Swapping side chains on a minibinder for a BCE-2095-like domain

The target was a BCE-2095-like N-terminal domain-containing protein from Candidatus Omnitrophota, possibly just one domain of it: MENKKEEITFYEELIKDNPDFIQALIVLAELYTHNGLYEKGLKIDKRLSEIKPYDPIVHYNLACSFSLTGNLDDSLRALKKAVLLGYGDFEYILEDEDLSNLRRTDDFKTLFSKLERVR

The starting design was a 63-residue helical minibinder: MSDESEKKEILEKILASARAAYERQVKGALKNSKSEEEAERRIREAEEFLELVKKAVEKVAKE

Co-folded model of the target and the binder:
């Protein structure tokens, strides 16, 4: 939808009154990322990881934001944590465009090759 | 298109997007929760999210 600026503003105002509402933060981070505002999305995903430190999806999204912003060591670390906490959609890890920078690294290829062998 | 018609269209799209997010959250809770208690908690959070968006949409619509 081309009205993404208005939707972003709507959620930014919603968050002002509800600063730790997890699901609204998740939606705002997705809106930032879909509109190329990767550093803003990363800031929210870091905050979500502080609020929900044991949620595998939160760490997966954090890995995506680190990948998009070029923080590839942090991206790999976050992805490892997501998997350790129970993230299991390994097919999507290979398809997610947000992880393309991370997937090009030798460290990712080594990690994922080991994961494929034990399945 | 008038400003009021444009505002209404934007708010309807925000609400539709929020309903879609709610549905994904409920589906994820049913699929990926390790306990019935966890699933219920995640579903309550999804319901609270949708209600929060509905109230905010109503407030903006009246301004």

The binder's first helix began by lying against target Glu6, Glu7, Phe10 and Gln23. Its second helix covered a largely hydrophobic patch that included target Phe10, Tyr11, Leu14, Phe21, Ala24 and Val27, and reached charged loop residues Lys52 and Asp55. All structures and outcomes here were computed from models of the interface, and none was measured. Each candidate was built on the best design so far, the working design, and compared with it.

With Glu45Tyr in the sequence, predicted affinity fell sharply. Binder Glu45, on the second helix, had formed a salt bridge with target Lys52, whereas the tyrosine only grazed target Phe21 and Gln23. The swap apparently gave up a charge pair without finding a snug place for the ring.

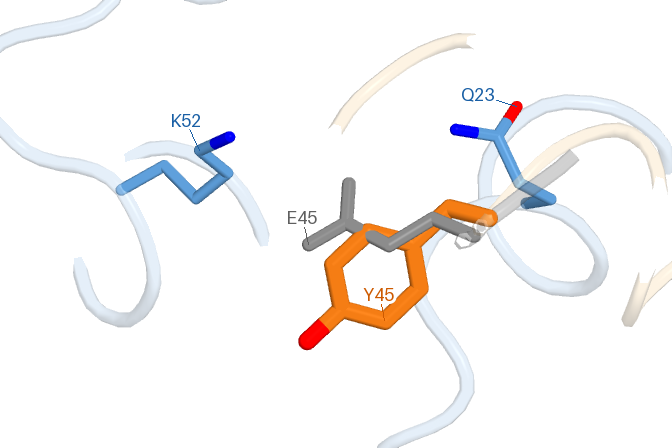
Glu45Tyr near target Gln23 and Lys52, with the old side chain in gray, the new one in orange and target residues in blue. The close-ups each come from a single predicted structure, whose polar contacts are dashed; the description keeps to bonds found in a majority of the models.

With Phe49Ile in place, the target was predicted to be engaged far worse than by the working design. The binder's phenylalanine had nestled among target Tyr11, Phe21, Gln23, Ala24 and Val27, and without it the binder could not be placed reliably. Isoleucine is also hydrophobic, but is probably too short and branched to fill the space of a flat aromatic ring.

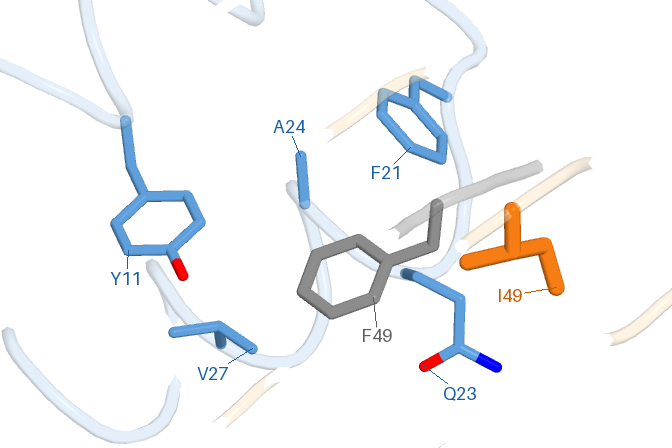
Phe49Ile among target Tyr11, Phe21, Gln23, Ala24 and Val27.

Ala18Leu/Arg41Tyr was expected to bind much more weakly. Binder Ala18 had sat just within reach of target Tyr11, and binder Arg41 near the like charge of target Lys52. Removing that repulsion might have helped, yet the model found no dependable binding arrangement. Leucine may have crowded a tight spot, though the two swaps could not be judged separately.

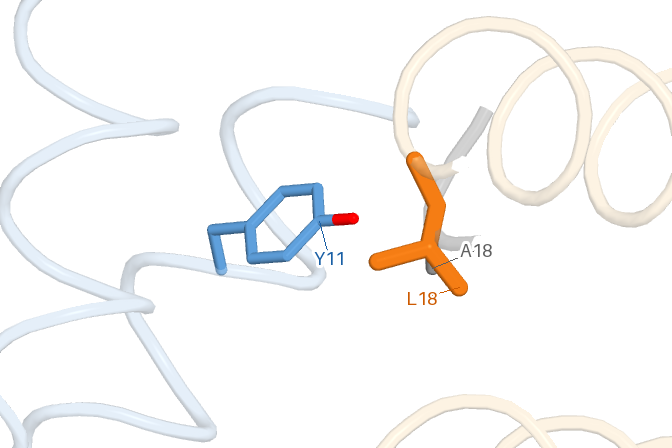
Ala18Leu beside target Tyr11.

After Ser17Met/Val53Ile, computed binding was greatly reduced. Binder Ser17 had hydrogen-bonded to target Glu7, and binder Val53 had rested against target Phe10 and Tyr11. Both replacements added bulk, which may have held the surfaces apart, but the resulting complex was too uncertain to show it.

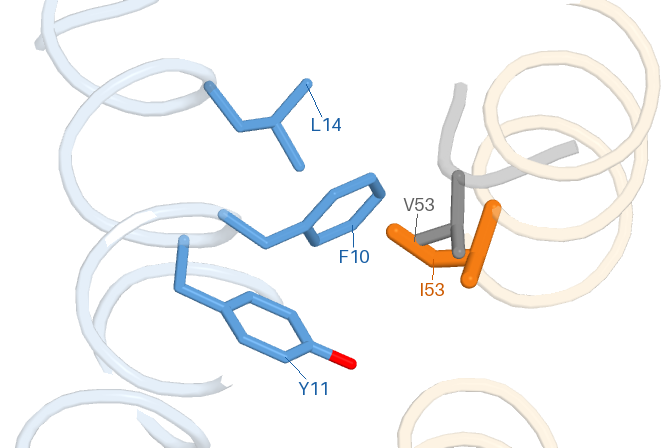
Val53Ile with target Phe10, Tyr11 and Leu14.

The prediction for Glu45Lys/Val60Pro was strongly unfavorable, with no trustworthy placement of the binder. Lysine put a positive charge where Glu45 had paired with target Lys52. Binder Val60 had only brushed target Phe10, but proline tends to disrupt a helix, so either swap could have done the damage.

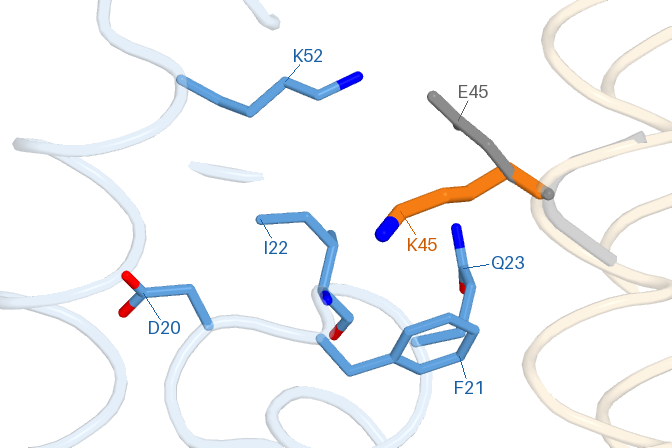
Glu45Lys near target Phe21, Gln23 and Lys52, with the candidate laid onto the earlier design's pose.

Once Lys13Leu was introduced, modelled affinity stayed about the same. On the binder's first helix, lysine had made glancing contact with target Asn3, and leucine settled more fully against it. A small polar residue at the rim presumably offered little to bury, and the swap was not kept.

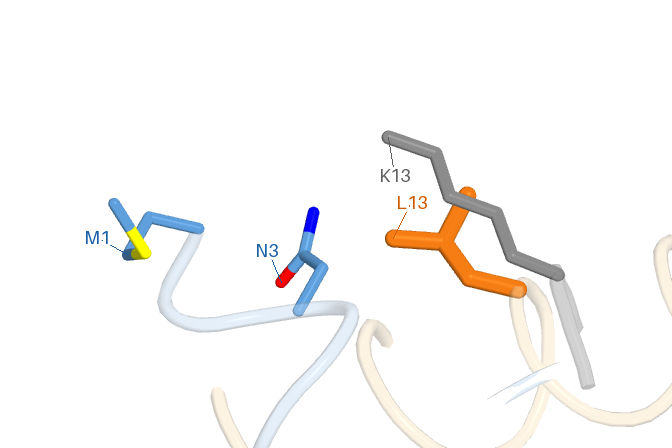
Lys13Leu near target Met1 and Asn3.

With Lys27Arg/Gly28Asn, the target was engaged better in the model. Neither of these first-helix positions had made a steady contact before. Now binder Arg27 formed a salt bridge with Asp89 in a target loop, and binder Asn28 leaned on target Ile57. The pair seemed to extend the interface, although neither swap could take sole credit. Both entered the working design.

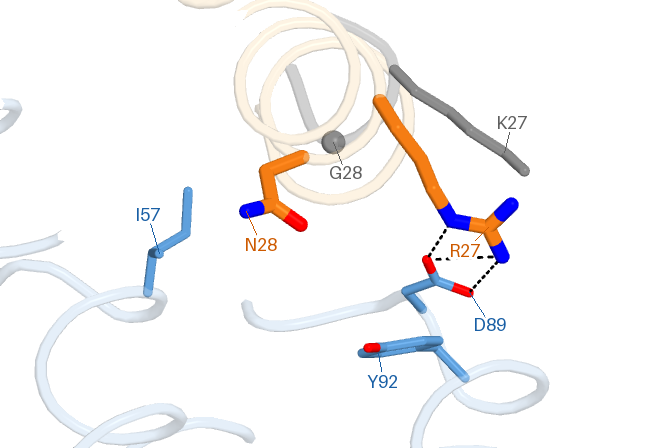
Lys27Arg/Gly28Asn with target Ile57, Asp89 and Tyr92, the earlier binder laid onto the candidate's pose.

Given Glu6Lys, the binder was predicted to bind about equally well. Neither side chain made lasting contact with the target, which probably explains why reversing the charge mattered so little. The binder kept its glutamate.

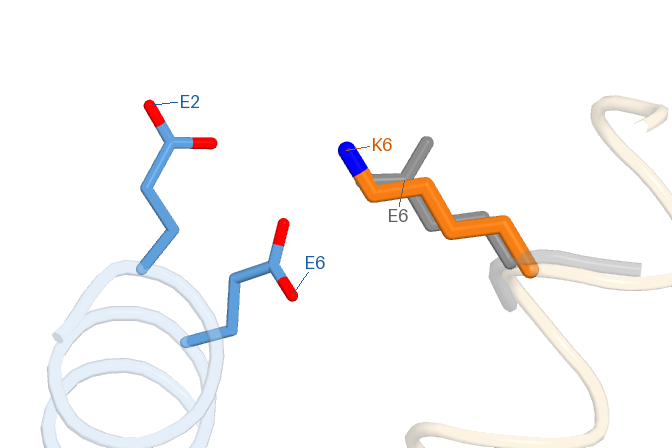
The binder's Glu6Lys swap near target Glu2 and Glu6.

Predicted binding after Ala20Arg/Leu52Thr was improved. Binder Ala20 had been out of contact, and arginine just reached target Glu30 and His34. Binder Leu52 had lain against target Leu14, Asn18 and Phe21, contacts that threonine gave up. Elsewhere, binder Glu9 and Ile10 met target Asn3, and binder Ile14 gained a backbone hydrogen bond with target Tyr11. Binder Gln25, Val53 and Val57 each lost a contact.

The swapped side chains alone did not explain the gain, which may have come from a shift in how the binder sat. Both swaps were carried forward.

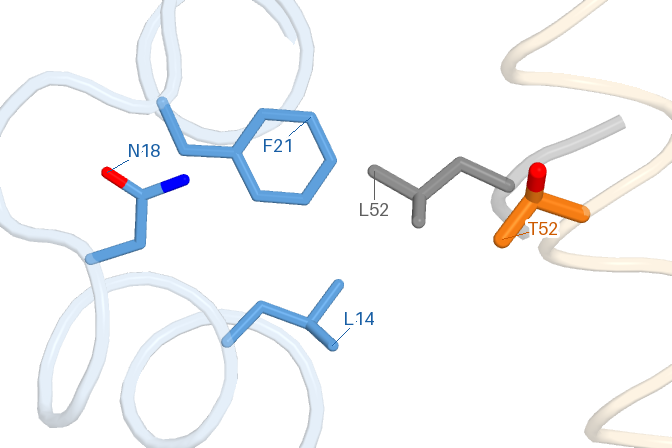
Leu52Thr with target Leu14, Asn18 and Phe21.

The computed verdict on Arg24Leu was neutral. Binder Arg24 had made a hydrogen bond to target Asn61 and a salt bridge with target Asp96, while leucine merely skimmed target Tyr92. Meanwhile binder Arg20 settled against target Glu30 and His34, forming a salt bridge with the glutamate that may have offset the loss. The working design stayed as it was.

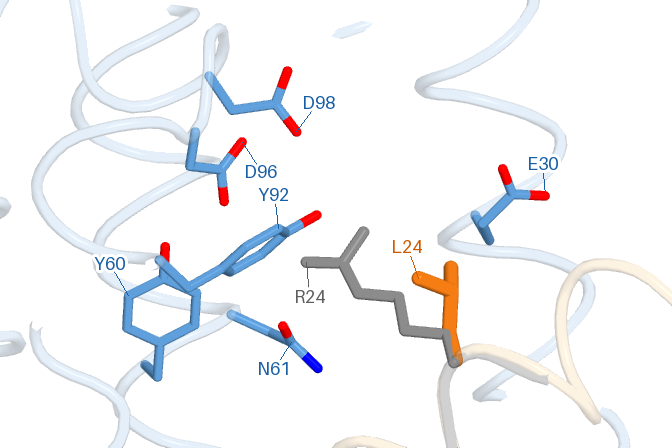
Arg24Leu near target Asn61, Tyr92 and Asp96.

With Asn32Phe/Phe49Thr in the sequence, predicted affinity dropped steeply, and the binder's position became uncertain. Binder Asn32 had touched target Ile57 and Tyr87 while hydrogen-bonding to the backbone of target Gly88 and Asp89, bonds a phenylalanine side chain cannot make. Threonine removed the ring from the hydrophobic patch. Given the earlier Phe49Ile result, that loss alone might have sufficed.

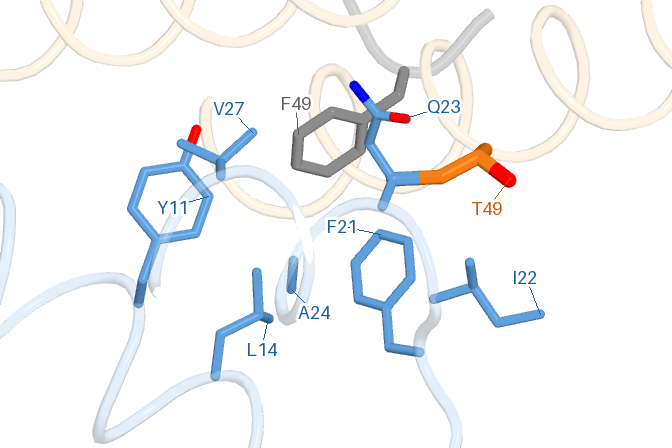
Phe49Thr among target Tyr11, Leu14, Phe21, Gln23, Ala24 and Val27.

With Arg27Leu/Asn32Gln in place, modelled engagement of the target was much poorer. Binder Arg27 had paired with target Asp89 and lain against Tyr92, and leucine held on to neither. Glutamine kept asparagine's amide but lost its bonds to the loop backbone and scarcely reached target Ile57, perhaps because the extra carbon misplaced that group. New contacts with target Phe21 and Phe10 did not compensate.

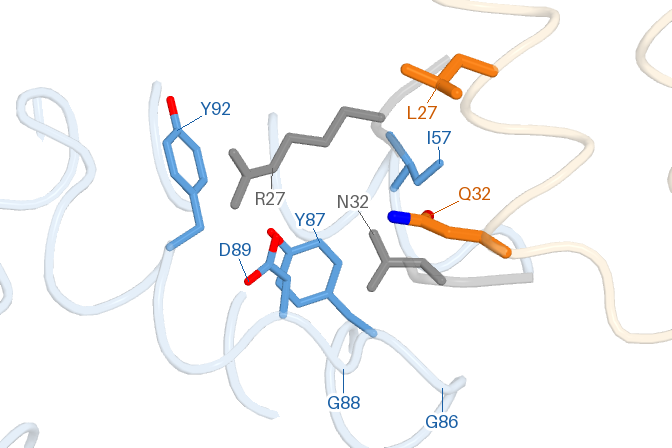
Arg27Leu/Asn32Gln beside target Ile57, Tyr87, Gly88, Asp89 and Tyr92.

Ile10Phe/Asn32His was predicted to bind far worse. Binder Ile10 had touched target Asn3 and Glu6, and phenylalanine retained only Glu6. Histidine preserved the contacts with target Ile57 and Tyr87 but not the backbone hydrogen bonds, suggesting that filling this space was not enough. Binder Ile14 also came away from target Tyr11, so the cause may have lain at either end of the helix.

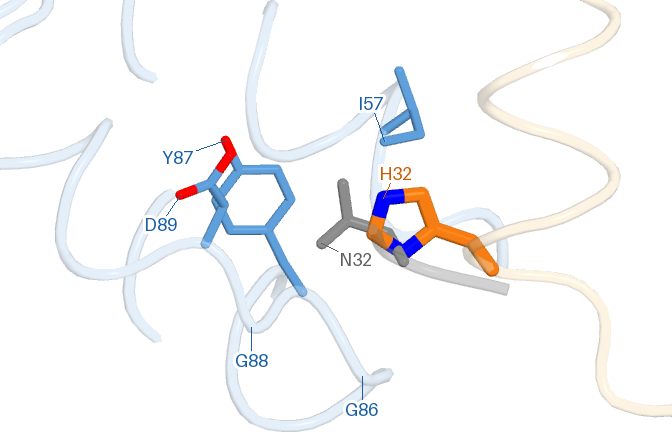
Asn32His with target Ile57 and the loop from Gly86 to Asp89.

After Ile10Ala/Arg27Met, expected binding was heavily reduced. Alanine lost target Asn3 and only grazed target Glu6, while uncharged methionine lost both Asp89 and Tyr92. Binder Lys31 picked up a salt bridge to target Asp89, but Ile14 again left target Tyr11. Both ends of the first helix appeared to have loosened.

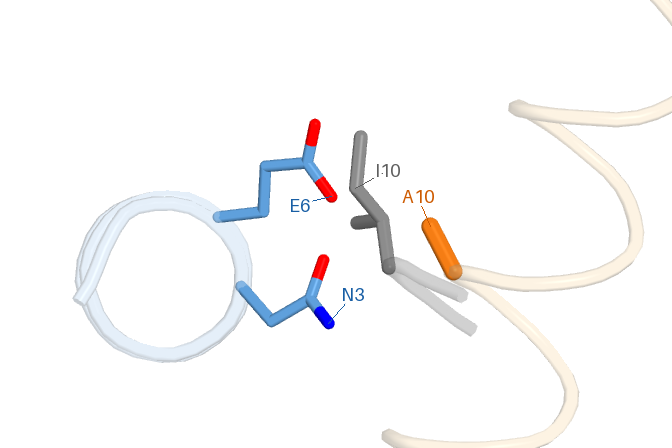
Ile10Ala near target Asn3 and Glu6.

The prediction for Ser17Ala was favorable. The binder gave up serine's hydrogen bond to target Glu7, and alanine tucked against target Leu31. Binder Arg20 also closed in on target Glu30 and His34, making a salt bridge with Glu30, although binder Ile10 lost target Asn3 and binder Ala56 lost target Phe10. A small, nonpolar, helix-friendly residue probably allowed a closer fit here, which would also be consistent with the earlier result for bulky methionine. Ala17 joined the working design.

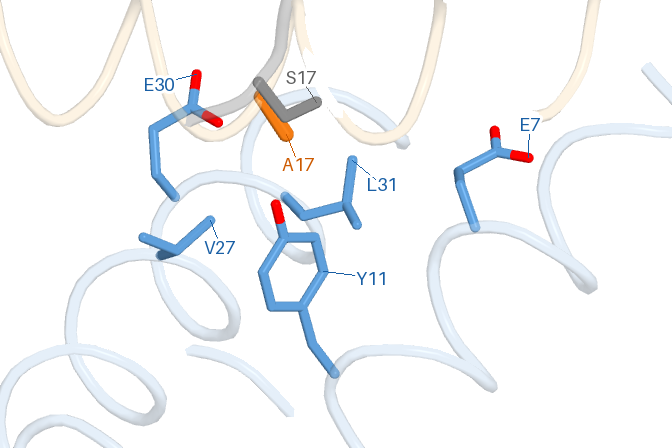
Ser17Ala among target Glu7, Tyr11, Val27, Glu30 and Leu31.

Once Ile10Lys/Gln25Arg was added, computed affinity was far lower. Lysine kept isoleucine's contact with target Glu6 and added a salt bridge. Arginine kept glutamine's hydrogen bond to target Gln23 and its contact with Ile26, and pressed closer to Gln23. These local gains did not explain the outcome, but binder Arg20 lost its hold on target Glu30 and His34, which may have cost more.

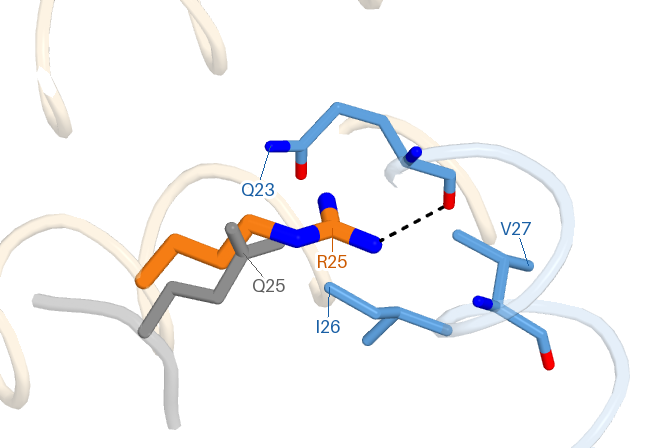
Gln25Arg with target Gln23, Ile26 and Val27.

The best design overall carried Ser17Ala/Ala20Arg/Lys27Arg/Gly28Asn/Leu52Thr. It was predicted to bind far better than the starting design, with a confidently modelled interface.

Its sequence was: MSDESEKKEILEKILAAARRAYERQVRNALKNSKSEEEAERRIREAEEFLETVKKAVEKVAKE

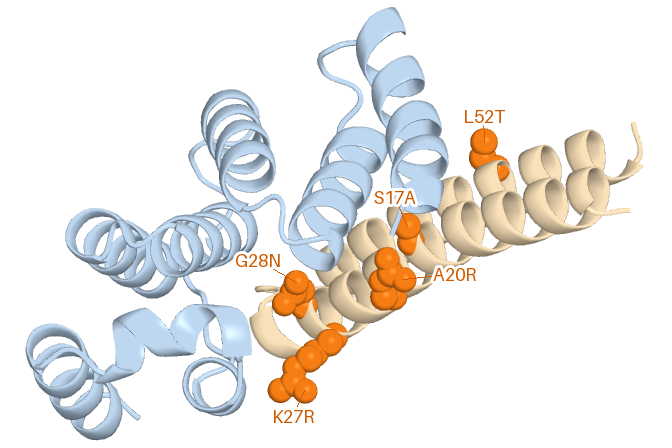
The whole final complex, with the target in pale blue, the binder in pale orange and side chains that differ from the start as orange spheres.

For this target, the predictions favored an aromatic anchor at binder position 49, where phenylalanine sat among target Tyr11, Leu14, Phe21, Gln23, Ala24 and Val27. The first helix supplied most of the remaining interface, with hydrophobic Ile14 against target Phe10 and Tyr11, and small alanines at 17 and 21 against target Leu31 and Val27. Around these, the favored design used binder Arg20 and Arg27 to pair with target Glu30 and Asp89, Asn28 to meet target Ile57, and the short amide of Asn32 to bond with the target's loop backbone. Binder Gln25 and Arg42 added polar links to target Gln23 and Asp55.

The clearest swaps to avoid, on these predictions, were Phe49Ile and Glu45Tyr, each costly on its own, although Glu45's salt bridge was not among the final contacts. Removing the charge at binder position 27, replacing Ile10 or Asn32, and adding bulk at 17 or 18 also fared badly, but only in combination with other swaps. Extra contacts were no guarantee of better predicted binding when others slipped elsewhere along the helix.